Interviewer: The target is an ERCC4 domain-containing protein from Eggerthellaceae.

Target sequence: MIDTRQADGKHTLKHDYFATAGIRTVRTKLYVGDYMFVGGTTSVDTKARLLELAQNVDQQHDRFRNELVKAKEAGIKLVVLVENEDGVTDFATLAKWQNPRRFVNAKKGLRPPIDGMRLAKACLTMEKKYSARFLFCTPEEAGARVIEILDGADYATDDA

Starting minibinder: MSEERRRLLRELIRLLRELRRYAAEDGEAVIFQGMDESEGDEDSIREFMRVVREEIERRRRRRQ

Co-folded model of the target and the binder:
């Protein structure tokens, strides 16, 4: 069973915003990330929830790391935009985030999940190592943030 | 990274820049939306290049 809330909610608000702003979308297989302006070399990769980011960094680290490596090697700036409703707006507030899976894990006698401090440190390390950027927003502002990120991008495509 | 993959990525960037010039002339903002798969092999680069070339050609036709 597909999580219809995640599938619908993840992109619906952004696409509504693009339509209101007069921005057309073309679906294609991108090299990295979820959104690029036509003719741009910055790509925005959105995460629908902090739990998705935590899963990427913890359980799916090799796959996530590989995408960062591919972007850096191609000269594509990858910006990871993490949508959330938890009040996380930067690394300082991310560091204080309390992973809700801690209650499920404690009830089941499992090890605690990655916490906000470790997640923030991992993301900061990945920013430095792969020249990536992590930004945070609410789902309601994500469409505007995608446009802002793509619009402010430079064409820094130096050969590595 | 192979020389072929590097060559393809350079050509992709060149095509994206060409398309940007057309998009700027048209006064149109267009977003490429990625699909669920972004494995990034050479076939994926070639497919994205095909899409970019098609967009360039559509814009050239508008001007005739």
């Amino acid at each position: 069973m597909i999580d219809t809330r995640q599938a619908d909610g993840k992109h619906t608000l952004k696409h509504d915003y693009f339509a209101t702003a007069g921005i057309r979308t073309v679906r294609t297989k991108l090299y990295v990330g979820d959104y690029m302006f036509v003719g741009g070399t910055t790509s925005v990769d959105t995460k629908a929830r902090l739990l998705e980011l935590a899963q990427n960094v913890d359980q799916q680290h090799d796959r996530f790391r590989n995408e960062l490596v591919k972007a850096k090697e191609a000269g594509i700036k990858l910006v990871v935009l993490v949508e959330n409703e938890d009040g996380v707006t930067d690394f300082a507030t991310l560091a204080k985030w309390q992973n809700p899976r801690r209650f499920v894990n404690a009830k089941k006698g499992l090890r605690p999940p990655i916490d906000g401090m470790r997640l923030a440190k991992a993301c900061l390390t990945m920013e430095k190592k792969y020249s990536a950027r992590f930004l945070f927003c609410t789902p309601e502002e994500a469409g505007a943030r995608v446009i802002e990120i793509l619009d402010g991008a430079d064409y820094a495509t130096d050969d590595a | 990274m192979s020389e072929e993959r590097r060559r393809l990525l350079r050509e992709l960037i060149r095509l994206l820049r060409e398309l940007r010039r057309y998009a700027a002339e048209d006064g149109e903002a267009v977003i490429f939306q990625g699909m669920d798969e972004s494995e990034g092999d050479e076939d994926s680069i070639r497919e994205f290049m095909r899409v970019v070339r098609e967009e360039i050609e559509r814009r050239r036709r508008r001007r005739q």

Designer: Every structure and outcome here is a computed prediction, with no confirmation by experiment.

Interviewer: Does L16F compromise recognition of the target?

Designer: Yes, predicted recognition is compromised. Leu16, in the binder's first helix, rests against target Gly39, and with phenylalanine no reliable complex emerges. A rigid ring may be too bulky so near the target's backbone. The starting design remains our template.

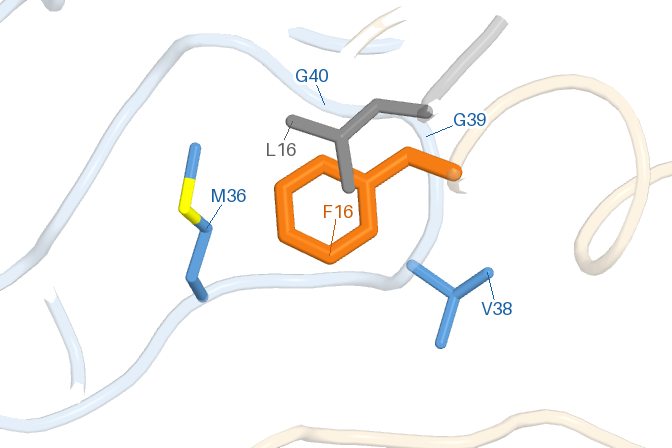
L16F is shown near target Val38, Gly39 and Gly40, with the old side chain gray, the new one orange and target residues blue. These views use one predicted model apiece and draw its polar contacts as dashes; only those that persist from model to model count as bonds in the text.

Interviewer: How's binding affected by F32Y/M35L?

Designer: Very positively, in the prediction, and this becomes the template. On the binder's strand, Tyr32 keeps the backbone hydrogen bond to target Met36 and the packing against Thr28 and Val38, while trading Val26 for Leu30. In the following loop, Leu35 holds on to target Thr28 and adds Arg27. The pair may fit this surface more closely, though neither mutation can take the credit alone.

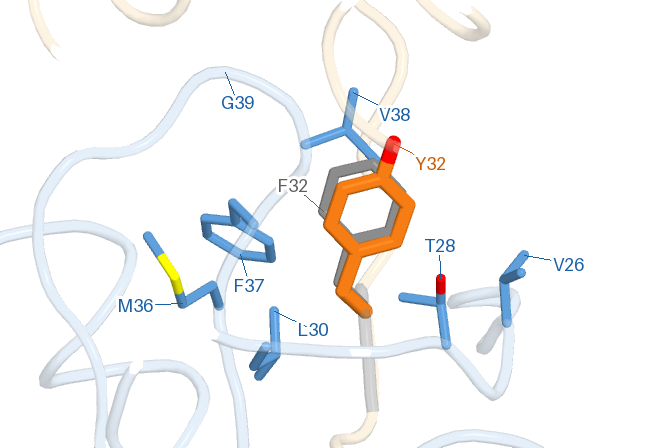
F32Y is shown with target Val26, Thr28, Leu30, Met36 and Val38.

Interviewer: Does S38D help or hurt?

Designer: It helps predicted binding and joins the template. Neither serine nor aspartate makes a lasting target contact from this loop position. Elsewhere, binder Phe48 gains packing against target Met36, while binder Asp36 comes near the similarly charged target Asp34. These mixed changes don't clearly explain the gain.

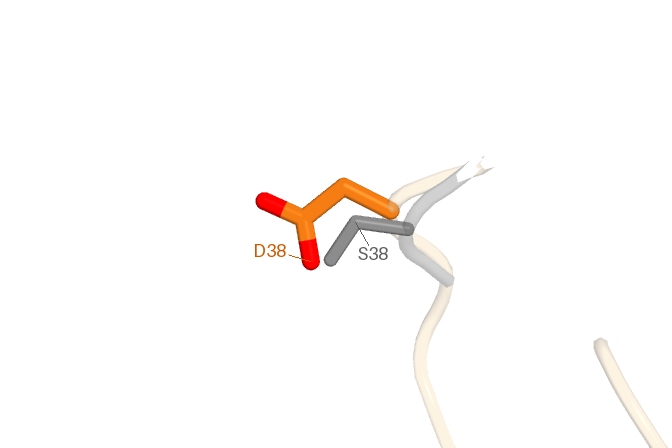
S38D is shown with no target residue close enough to draw.

Interviewer: Assess whether A23N/Q33S/D41E damages binding.

Designer: It does; modelled binding suffers badly, and the binder has no dependable placement. In the template, helical Ala23 grazes target Val38 and Gly39, strand residue Gln33 hydrogen-bonds to target His15, and loop residue Asp41 forms a salt bridge with target Lys70. Serine may be too short to reach His15, but any of the three mutations could contribute.

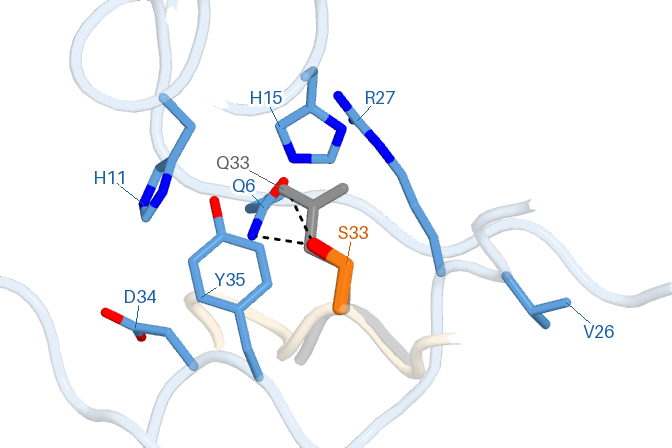
Q33S is shown with target His15, Arg27 and Tyr35.

Interviewer: Does L12I lose or gain affinity relative to the template?

Designer: It loses predicted affinity. Leu12 in the first helix only brushes target Tyr31 and Ala74, and isoleucine has no consistent contact. Binder Asp41 also stops packing against Tyr31. Branching nearer the backbone might shift how the helix sits.

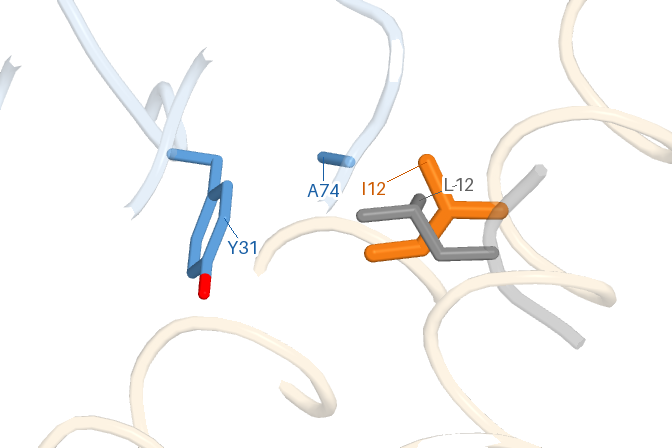
L12I is shown with target Tyr31 and Ala74.

Interviewer: Does L9R/E47Q/F48L compromise recognition?

Designer: Yes, severely: no credible complex is predicted. The template's Leu9 lies against target Glu73 and Ala74. On its second helix, Glu47 touches target Lys29, and Phe48 covers target Lys29, Leu30, Tyr31 and Met36. Adding charge at one packing site and shrinking another could both be costly, but their effects aren't separated.

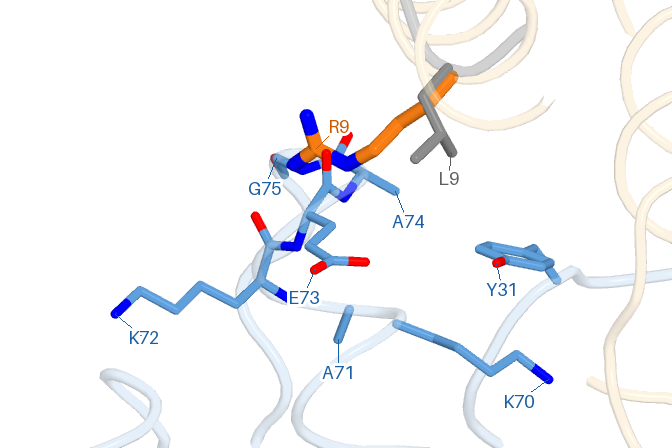
L9R, laid onto the earlier design's pose, is shown with target Tyr31, Glu73 and Ala74.

Interviewer: How's binding affected by R58W?

Designer: Very negatively, as computed, so the template keeps arginine. Neither side chain at this second-helix position holds a contact with the target, so the contacts leave the drop unexplained.

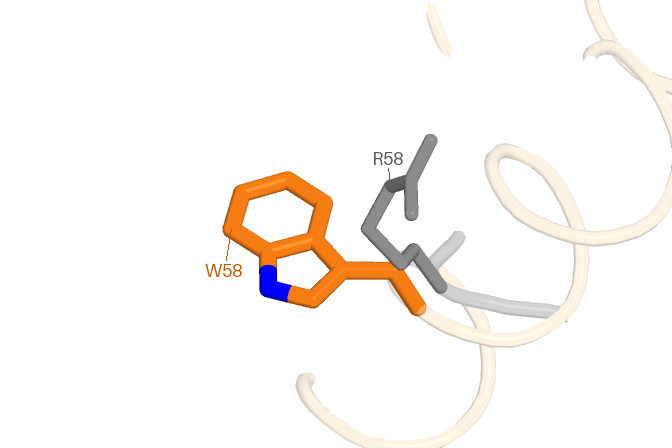
R58W is shown with no target residue within drawing distance.

Interviewer: Does Q33I help or hurt?

Designer: It hurts predicted binding greatly. Isoleucine preserves the strand's backbone bonds to target Val26 and Thr28 and adds packing against Thr25, but cannot hydrogen-bond to His15 as glutamine does. Binder Leu35 also loses target Arg27. In this template, those losses may outweigh the added packing.

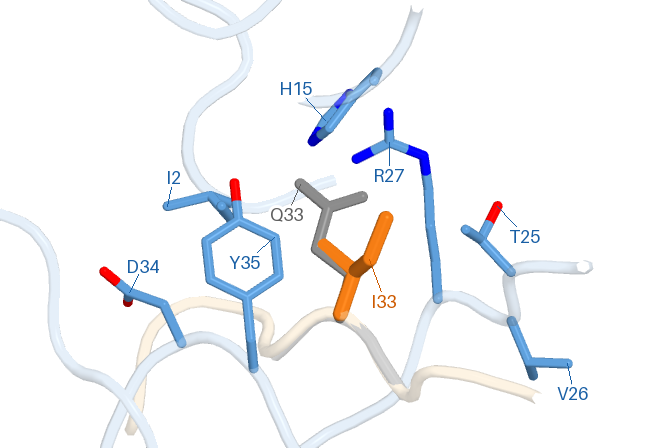
Q33I is shown with target His15, Thr25, Arg27 and Tyr35.

Interviewer: Assess whether V30A damages binding.

Designer: It does; expected binding falls sharply. Just before the binder's strand, Val30 packs against target Arg24 and Val38. Alanine keeps the backbone bond to Val38 but no longer packs against it, and binder Ile31 loses target Ile147 and Leu150. Valine's two extra methyl groups probably help seat this end of the strand.

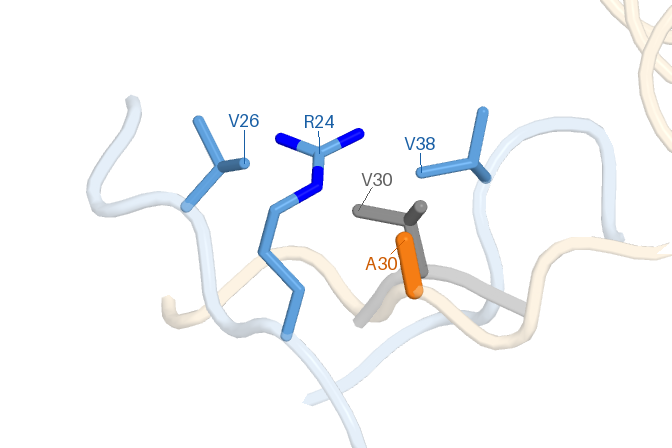
V30A is shown with target Arg24, Val26 and Val38.

Interviewer: Does F48S/V51A lose or gain affinity?

Designer: It loses a great deal of predicted affinity, leaving no trustworthy bound structure. In the template's second helix, Phe48 spans target Lys29 to Tyr31 and Met36, while Val51 meets target Thr28. Shrinking both probably strips away nonpolar packing and may also loosen the binder's own fold.

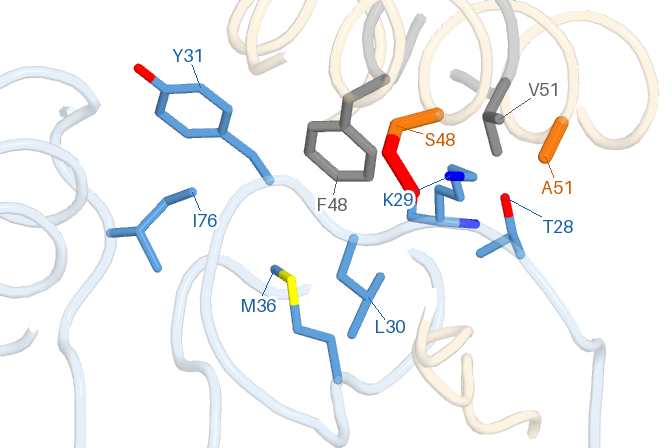
F48S/V51A is shown with target Thr28, Lys29, Leu30, Tyr31 and Met36.

Interviewer: Does Q33E compromise recognition?

Designer: Yes, computed recognition is heavily compromised. Glutamate retains the strand's backbone bonds and the hydrogen bond to target His15, and even adds a salt bridge to Arg27. Binder Ser44 loses its hydrogen bond to target Lys29, which hardly explains so large a fall. Partly burying a charge near target Asp34 might cost more than the bridge returns.

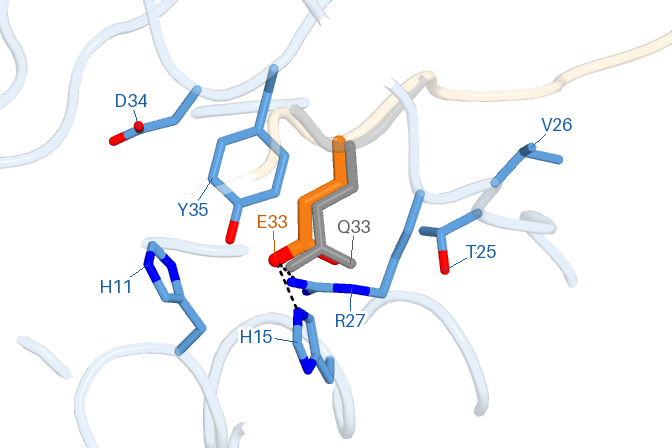
Q33E is shown with target His15, Arg27, Asp34 and Tyr35.

Interviewer: How's binding affected by M1Q/I31S/Q33N?

Designer: Very negatively, with no convincing complex predicted. The template's terminal Met1 touches target Glu73, and its strand residue Ile31 sits among target Phe18, Ile23, Tyr35, Phe37, Ile147 and Leu150. Small, polar serine seems ill suited to that hydrophobic pocket, although changing Met1 or shortening Gln33 beside target His15 could matter too.

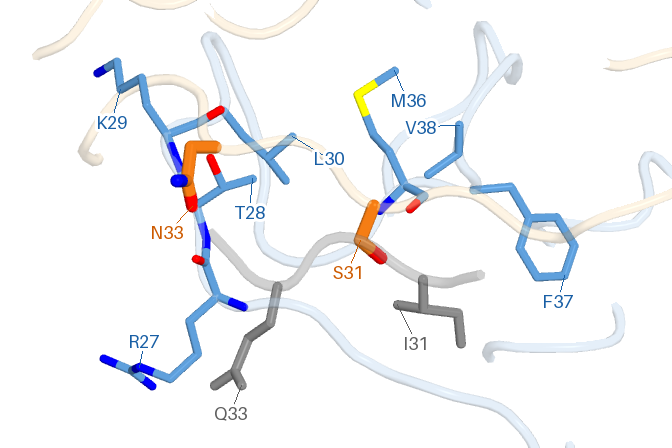
I31S/Q33N, laid onto the earlier design's pose, is shown with target Arg27, Thr28, Met36 and Phe37.

Interviewer: Does Q33I/D36P/R58W help or hurt?

Designer: It helps predicted binding, and all three enter the template. Ile33 again trades the hydrogen bond to target His15 for packing against Thr25, and Trp58 has no stable target contact. Pro36 lightly touches target Arg27 and removes a negative charge near Asp34. Binder Asp38 now meets target Lys29 and hydrogen-bonds to the backbone of Leu30 and Tyr31, while binder Arg5 lets go of Tyr31 and Glu73.

Q33I and R58W each hurt alone, so proline may reshape the loop in a way that accommodates them. D36P is never tried by itself, however, so the gain belongs to the combination.

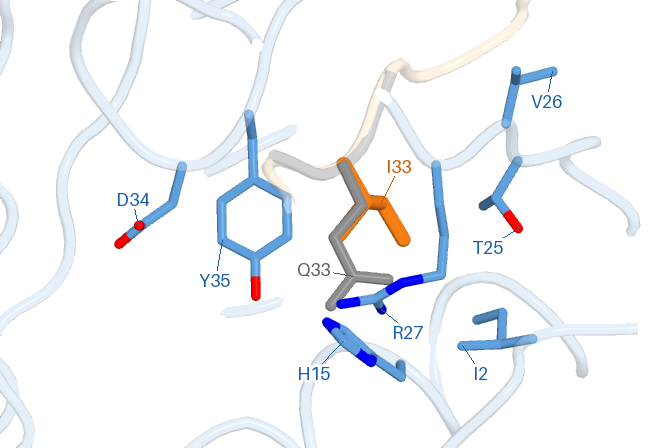
Q33I is shown among target His15, Thr25, Val26, Arg27 and Tyr35.

Interviewer: Assess whether R17F/L19Y damages binding.

Designer: It does; predicted binding suffers greatly, and the binder's position becomes uncertain. In the template's first helix, Arg17 has no regular target partner, while Leu19 fits against target Val38 and Gly39. Tyrosine may crowd that spot, but its effect can't be separated from that of R17F.

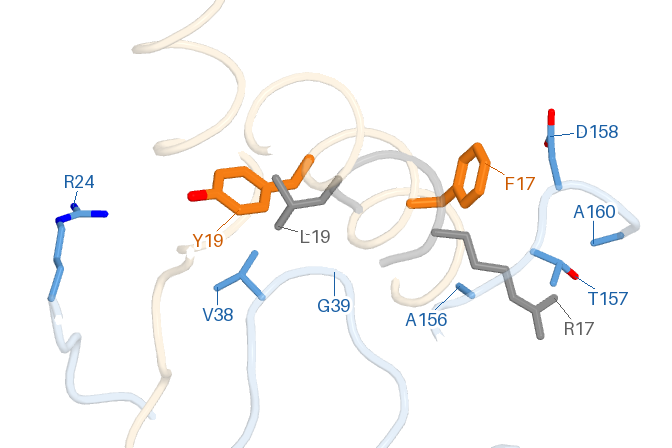
R17F/L19Y is shown with target Arg24, Val38 and Gly39.

Interviewer: Does V30Y/L35M/F48I lose or gain affinity?

Designer: It loses much of its modelled affinity and yields no reliable arrangement. Three binder packing sites change together: Val30 against target Arg24 and Val38, Leu35 against Arg27 and Thr28, and Phe48 against Thr28 to Leu30 and Met36. The replacements remain largely hydrophobic, suggesting that shape matters too, though no single mutation can be blamed.

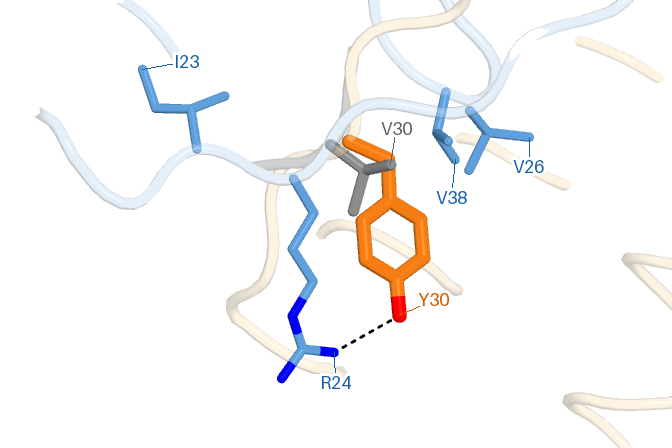
V30Y is shown with target Ile23, Arg24, Val26 and Val38.

Interviewer: Does S44Q compromise recognition?

Designer: Yes, predicted recognition weakens, so the template stands. Ser44 in the second helix nestles against target Lys29 and Tyr31. Glutamine keeps Tyr31 and gains a hydrogen bond to target Lys70, but gives up Lys29. Binder Asp38 also loses Lys29 and its bonds to the target's backbone, so the longer side chain may displace that loop.

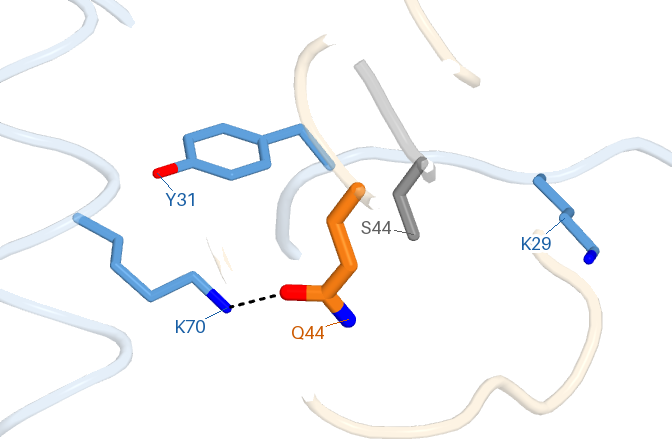
S44Q is shown with target Lys29, Tyr31 and Lys70.

Interviewer: Which design is best overall?

Designer: The one carrying F32Y/Q33I/M35L/D36P/S38D/R58W. It is predicted to bind far better than the start, with a confidently modelled interface.

Its sequence is: MSEERRRLLRELIRLLRELRRYAAEDGEAVIYIGLPEDEGDEDSIREFMRVVREEIEWRRRRRQ

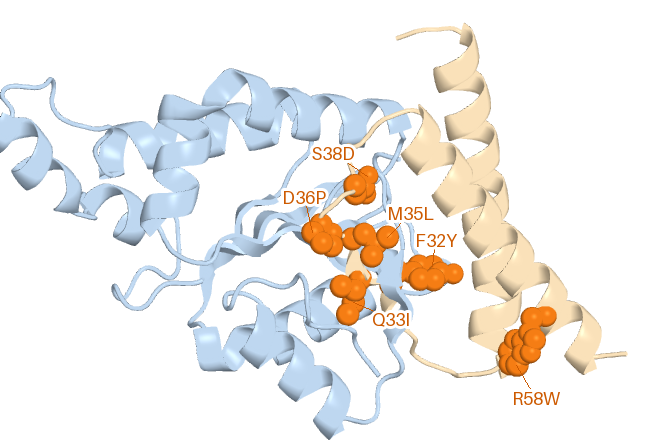
The final complex is shown with the target pale blue, the binder pale orange and side chains that differ from the start as orange spheres.

Interviewer: What does this target want from a binder?

Designer: The predictions favor an extended segment, binder positions 30 to 35, whose backbone pairs with target Arg24, Val26 and Thr28 on one side and Asp34, Met36 and Val38 on the other. They favor valine at 30, isoleucine at 31 in the hydrophobic pocket, and Tyr32 together with Leu35. From the binder's helices, they favor aromatic Phe48 over target Leu30 and Met36, and leucines at 16 and 19 near the target's Val38 to Thr41 loop. Binder Asp38 offers a polar anchor to the target's backbone, apparently helped by a small residue at 44.

They disfavor designs that shrink the main hydrophobic side chains, put rings at 16 or 19, or place glutamate at 33. That position depends on context: glutamine beats both single replacements, and isoleucine is favored only in the company of Pro36 and Trp58.